The target is a flavodoxin domain-containing protein from Actinomycetes: MKNVLVAYATRMGATAEIAEAIADELRSADLAVDVRACSPDLDAAGYDAVVIGSPVYLNRWLKDAVDYLKRHATELSRRPVWLFQSGPCGEGAADEQIGAPVAVRKAAILIGTDPPRTFGGRLDRTKATGPVSRWMATGTYEGDFRDFDKIRAWASSIAGELTQPSSNGETRHRPAVPQSRRRHSRIKVDR

The starting design is a 63-residue minibinder with three helices: MMSEAELEALLQKLKPYLYAWKASGGKSKTPDELYDELKAVVDAEGGVPEDFLDMALIAYSYQ

Structure prediction before any mutation:
Amino acid sequence: MKNVLVAYATRMGATAEIAEAIADELRSADLAVDVRACSPDLDAAGYDAVVIGSPVYLNRWLKDAVDYLKRHATELSRRPVWLFQSGPCGEGAADEQIGAPVAVRKAAILIGTDPPRTFGGRLDRTKATGPVSRWMATGTYEGDFRDFDKIRAWASSIAGELTQPSSNGETRHRPAVPQSRRRHSRIKVDR
Amino acid sequence: MMSEAELEALLQKLKPYLYAWKASGGKSKTPDELYDELKAVVDAEGGVPEDFLDMALIAYSYQ
Repeated sequence: MKNVLVAYATRMGATAEIAEAIADELRSADLAVDVRACSPDLDAAGYDAVVIGSPVYLNRWLKDAVDYLKRHATELSRRPVWLFQSGPCGEGAADEQIGAPVAVRKAAILIGTDPPRTFGGRLDRTKATGPVSRWMATGTYEGDFRDFDKIRAWASSIAGELTQPSSNGETRHRPAVPQSRRRHSRIKVDR
Repeated sequence: MMSEAELEALLQKLKPYLYAWKASGGKSKTPDELYDELKAVVDAEGGVPEDFLDMALIAYSYQ
């Protein structure tokens, strides 16, 4: 019935797995879902709704995702869009919300959507080699801090908005971004 | 292709930029300006693995 794009950027694979979990939940609500890596050629105009996400490193989304938001902002503004980001690791990371990087916040204004929903991240030192892997190992944040129950619940709320008998292009109730920056985790968004 | 010792030396060149930025509370420059400076340091070397900078930034994000 409705056709949804879930677009993502990723470096460690963790955000791609979040994107697939979102897509699986949307498909369970009888939505047609394509999962694609962000690229310049990925047209938003063929979709009734779009979900877009990236990890946050150095207070930035990955370039492919930022460029996608900027390049396609006009088409994205013509349909419902949800943004998500991943990053926090360590104790309490699954519950943490962080602010959007500046480029993403500006893009969200142009598109007319809420700031991204934050999910916990995964730090896996085996994805790096040599001194960088050893550097990752000196902290206590290695592990998987994603809460897939929360990810699926967020996707279910999106599905509910898309399958309501009301207007296709309007979201009357979107998941609120909880209070941002109440507590930090090891994503260095502030301080 | 860089040796492990050369990669260690490169990492040690990047760390002062990251720690100085942290010490400023992220205010001495924008994240994009910092990224460009780090990329210039990496690009001045030959034989750096394609993902080295991204992985270093990931490691930094959790320090």

The site combines a target helix bearing P131, V132, R134, W135 and M136 with loops bearing R11, M12, Y57, L58, R60, G87 and Y141. Every structure and effect here is computed, without experimental confirmation. Swaps always name binder residues, and the parent is the best design so far.

Is A56→G + Q63→F good or bad for binding?

Result: Very bad, by prediction, with no reliable pose. Phenylalanine lacks the polar side chain of binder Q63, which hydrogen-bonds to the target's T138 and W135 backbone. Glycine may also loosen helix 3.

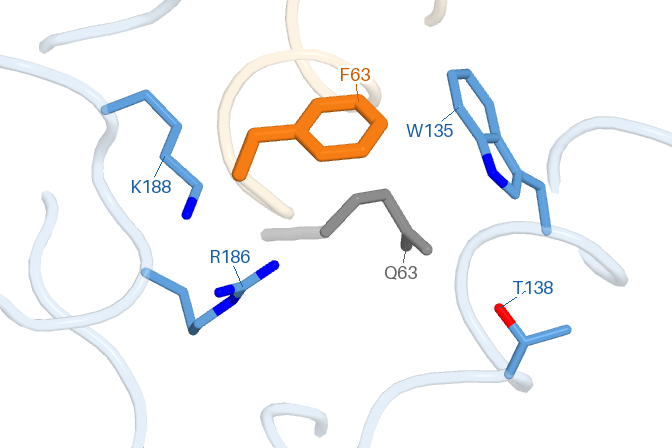
Q63→F on the parent's pose near target W135 and T138, with the old side chain gray, the new orange and target residues blue. These views use one predicted model apiece and draw its polar contacts as dashes; the description keeps to bonds found in a majority of the models.

Does binding survive K15→F + Y62→L intact?

Result: No, predicted binding weakens sharply and the pose becomes uncertain. Binder K15 lies against target W135, while binder Y62 meets target C89, L123 and Y141 and hydrogen-bonds to the G87 backbone. Leucine may be too short to replace it.

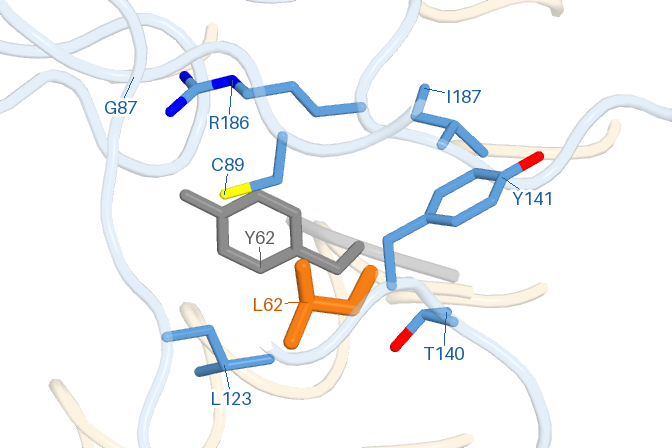
Y62→L near target G87, C89, L123 and Y141.

Is D32→N + S61→W + Q63→K a gain, a loss or neutral?

Result: A predicted loss. Binder K63 keeps the glutamine's contacts, but N32 reduces a salt bridge with target R60 to a hydrogen bond. Binder W61 adds packing yet gives up the hydrogen bond to the target's L58 backbone. Either sacrifice could matter.

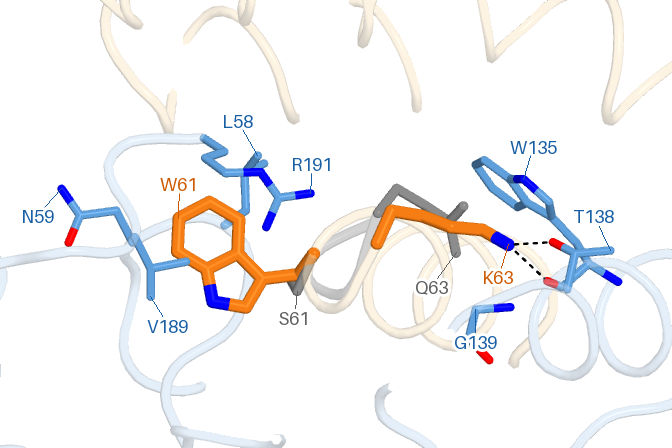
S61→W + Q63→K near target L58, N59, W135 and T138.

How does L11→H + Y62→Q + Q63→D change affinity?

Result: It probably lowers it greatly, and no convincing pose emerges. Binder L11 covers target P131, V132 and W135, a greasy patch that likely suits histidine poorly. The binder's tip also loses its aromatic ring.

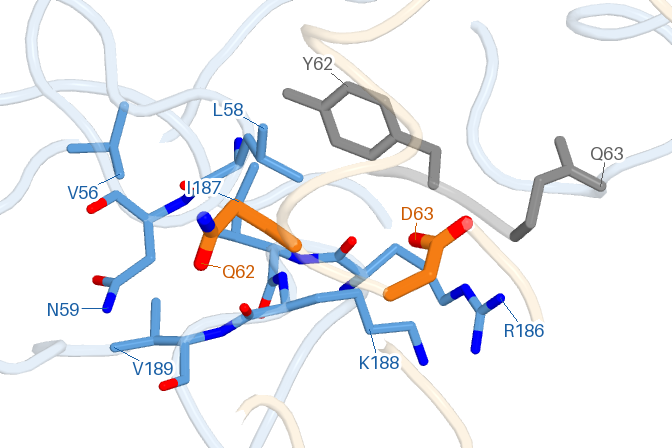
Y62→Q + Q63→D on the parent's pose near target V56, L58 and N59.

What happens to binding with M55→Y + Y60→F + S61→T?

Result: It likely goes up, and this mutant becomes the parent. Binder Y55 keeps methionine's contacts with target A128 and M136, adds R11, M12 and K127, and hydrogen-bonds to the R11 backbone. Binder F60 and T61 preserve their predecessors' contacts. The broad, polar-tipped ring is a plausible cause, though it is not tested alone.

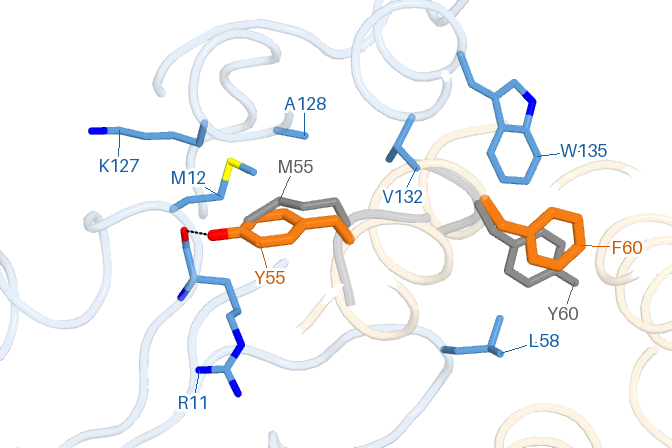
M55→Y + Y60→F near target R11, M12, L58, A128 and W135.

Is E4→N + D32→E + D54→G a stronger or weaker binder than the parent?

Result: Far weaker in prediction, with no dependable pose. The three original acids pair with target R134, R60 and R11, respectively. Removing two charges and lengthening the third side chain probably disrupts that pairing.

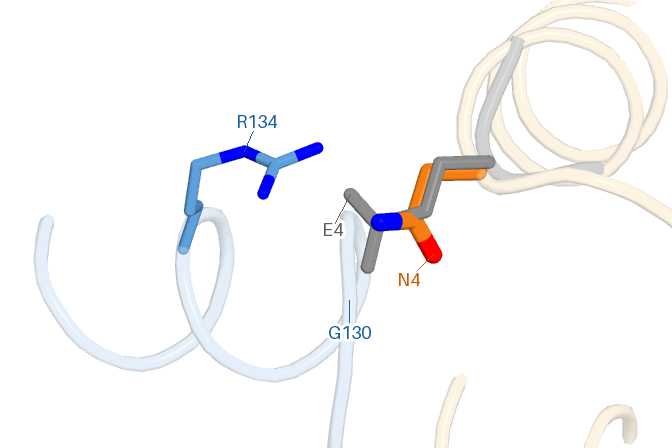
E4→N on the parent's pose near target G130 and R134.

Is Y35→E + A56→W good or bad for binding?

Result: Predicted to be very bad, leaving the placement unresolved. Binder Y35 rests on target R60, and glutamate removes that ring. Binder A56 only grazes target V132 and W135, but may have no room to grow into tryptophan.

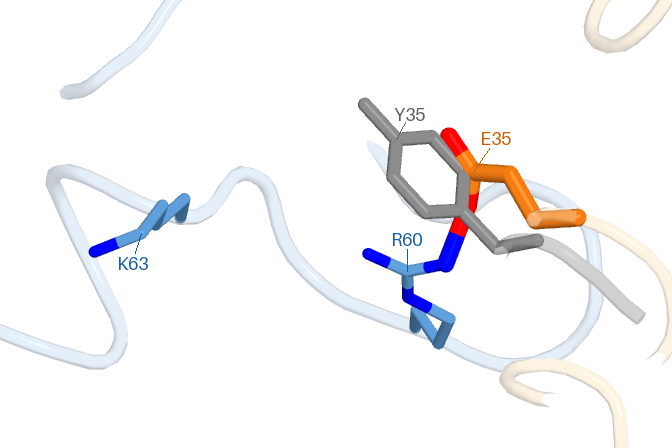
Y35→E near target R60 and K63.

Does binding survive Y17→K + P31→S + D51→N intact?

Result: Yes, it is predicted to improve, giving a new parent. Unlike proline, binder S31 can donate a hydrogen bond, and it makes one to the target's L58 backbone, which may explain the gain. Binder N51 trades a salt bridge with target R11 for a hydrogen bond, while position 17 makes no lasting contact either way.

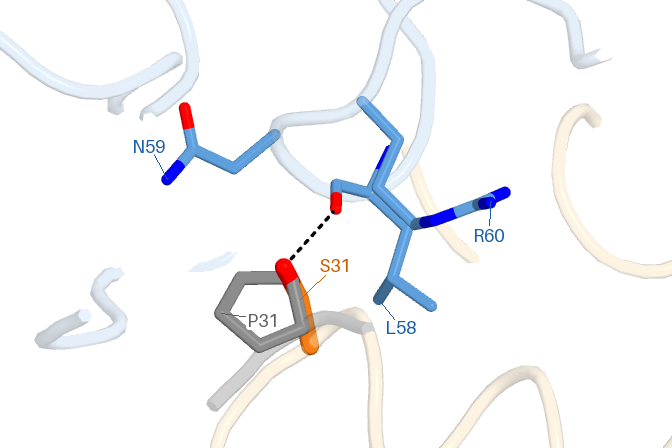
P31→S near target L58, N59 and R60.

Is K22→R + N51→K + Y62→K a gain, a loss or neutral?

Result: A large predicted loss. Binder K62 retains most of tyrosine's contacts but loses target Y57, and binder Y55 loses its backbone hydrogen bond. Binder K51 puts positive charge beside target R11, perhaps unfavorably, while R22 has no stable contact.

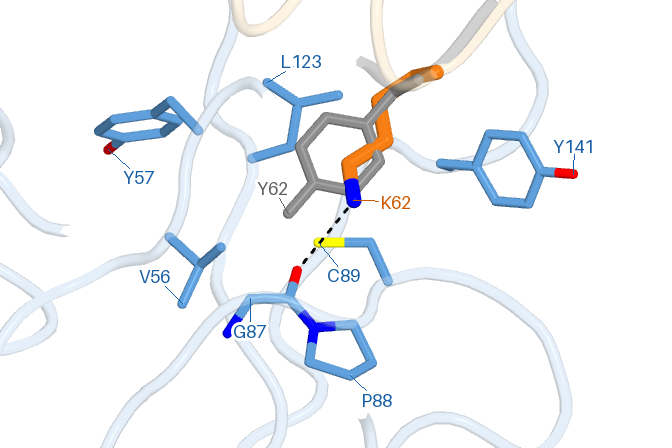
Y62→K near target Y57, G87, C89, L123 and Y141.

How does D54→E + Y55→H change affinity?

Result: It probably lowers it steeply. Binder E54 keeps its charge but loses the salt bridge to target R11, suggesting that length matters. The smaller binder H55 reaches only target M12 and A128, and binder T61 loses its hydrogen bond too.

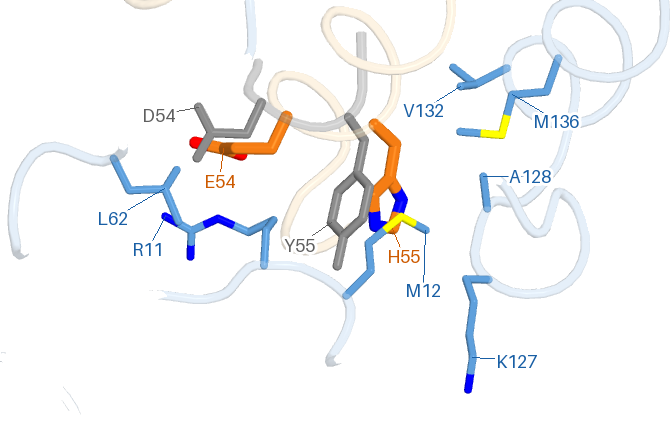
D54→E + Y55→H near target R11, M12, A128 and M136.

What happens to binding with E4→R + A59→S?

Result: It likely falls a long way, with no trustworthy pose. Arginine replaces the binder's acidic partner for target R134 with a like charge. Serine brings a hydroxyl to where binder A59 nestles against target W135 and M136. Both could hurt.

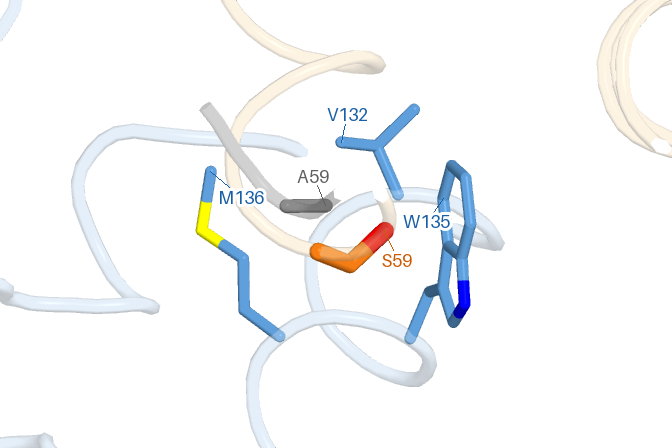
A59→S on the parent's pose near target V132, W135 and M136.

Is L7→F + L11→M + L18→Q stronger or weaker than the parent?

Result: Much weaker, by prediction, and the binder shifts. Binder F7 adds target V132, but M11 lets go of target P131. Binder K15, Q18 and Y19 all lack steady contact with target W135, suggesting that helix 1 no longer sits properly around that ring.

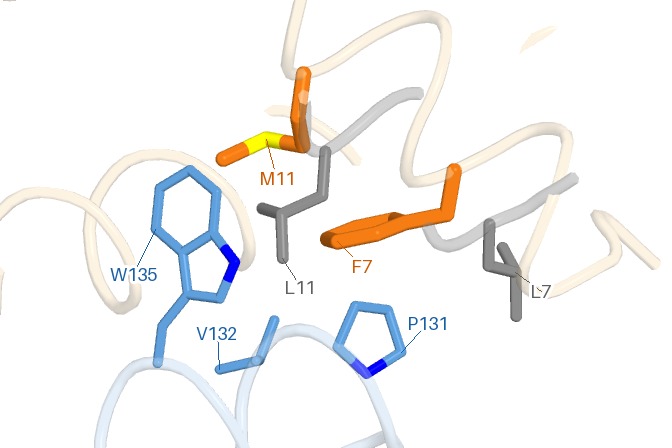
L7→F + L11→M near target P131, V132 and W135.

Is E4→W + A56→W + Y62→V good or bad for binding?

Result: Very bad in the prediction, which settles on no clear pose. The binder loses an acid facing target R134, gains bulk near target W135, and loses the long ring reaching target Y141. The blame cannot be divided among them.

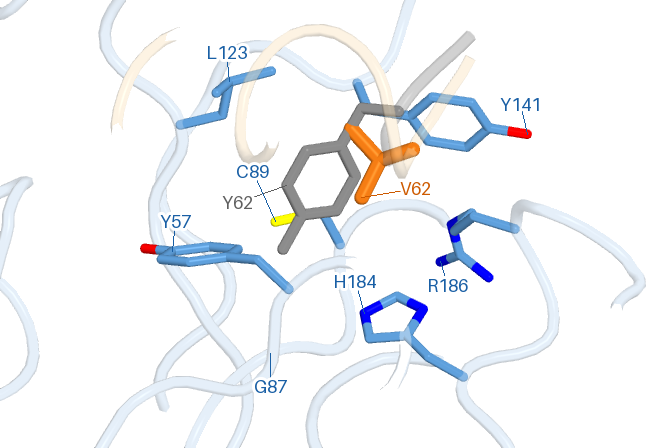
Y62→V on the parent's pose near target Y57, G87, L123 and Y141.

Does binding survive F52→W + Y55→R + Q63→E intact?

Result: No, predicted binding drops heavily and the pose is doubtful. Tryptophan may crowd target V132, where binder F52 sits. Arginine replaces a well-packed ring with positive charge near target R11 and K127, and glutamate removes the binder's Q63 amide.

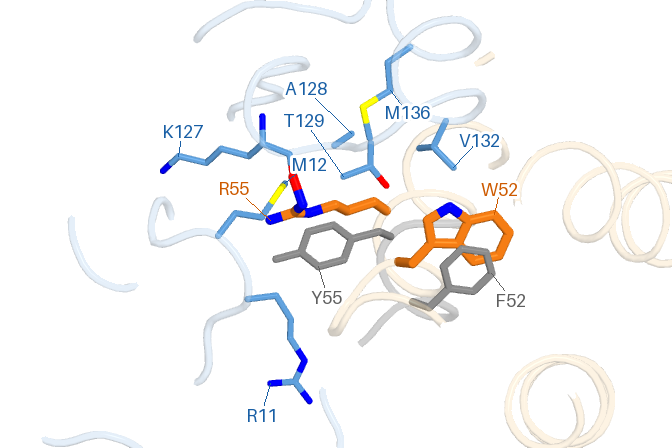
F52→W + Y55→R near target R11, K127, A128 and V132.

Is S28→Y + L57→A a gain, a loss or neutral?

Result: A predicted gain, so both swaps are carried forward. Binder position 28 stays free of steady contact, and A57 still touches target L58. Binder L18 now meets that leucine too, and binder P49 reaches target T129. A smaller residue at 57 may allow closer seating, but the contacts do not settle the cause.

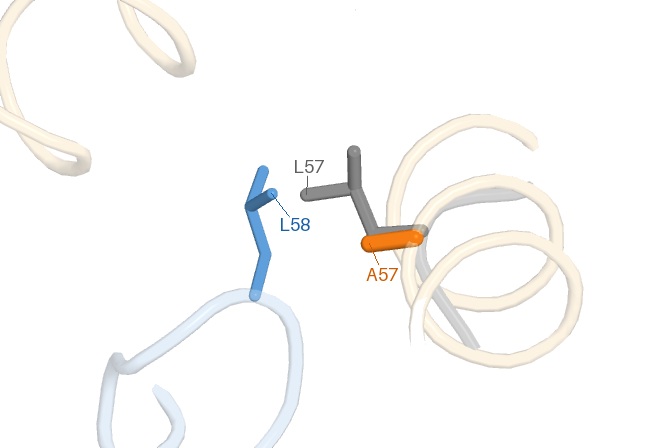
L57→A beside target L58.

How does L18→Y + L34→I change affinity?

Result: It probably lowers it drastically, with no credible pose. Both binder leucines touch target L58, and L18 also meets target W135. A larger ring and a side chain branched nearer the backbone may fit this cluster poorly.

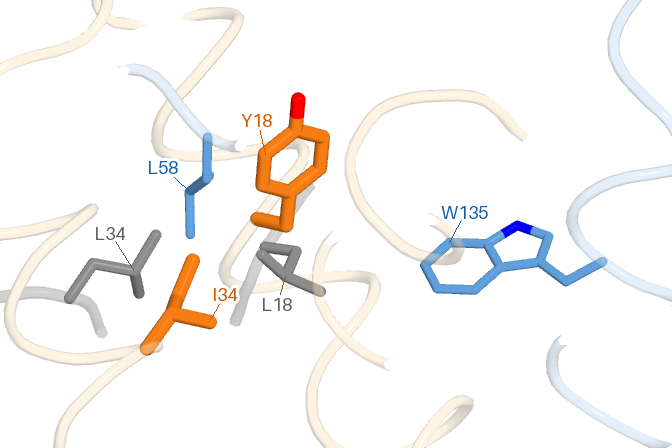
L18→Y + L34→I on the parent's pose near target L58 and W135.

The best design overall carries Y17→K + S28→Y + P31→S + D51→N + M55→Y + L57→A + Y60→F + S61→T. Its interface is confidently modelled, and its predicted binding is far better than the starting design's: MMSEAELEALLQKLKPKLYAWKASGGKYKTSDELYDELKAVVDAEGGVPENFLDYAAIAFTYQ

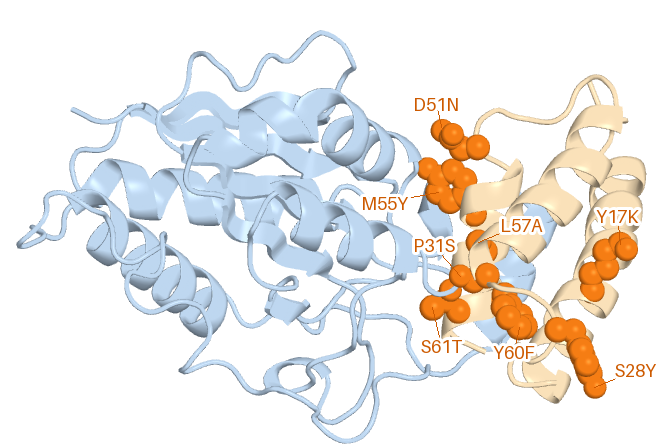
The final complex, with the target pale blue, the binder pale orange and side chains changed from the start as orange spheres.

So what does this target want? Because every mutant combines swaps, the lessons for single positions are inferences. The predictions favor close nonpolar packing around target L58 and the P131, V132, W135 and M136 patch, supplied by binder L7, L11, L18, L34, F52, I58 and F60, with small alanines at 56, 57 and 59.

They favor tyrosines at binder positions 55 and 62, each combining broad packing with a hydrogen bond to the target's backbone. Small hydroxyl side chains at 31 and 61 suit the backbone around target L58, and glutamine at 63 suits target W135 and T138. At the edges, binder E4 and E8 pair with target R134, D32 with R60, and D54 with R11, although an acid at binder position 51 appears dispensable.

The predictions disfavor replacing those two tyrosines, disturbing the retained salt bridges, putting positive charge beside the target's arginines, and forcing bulky or polar side chains into the nonpolar center.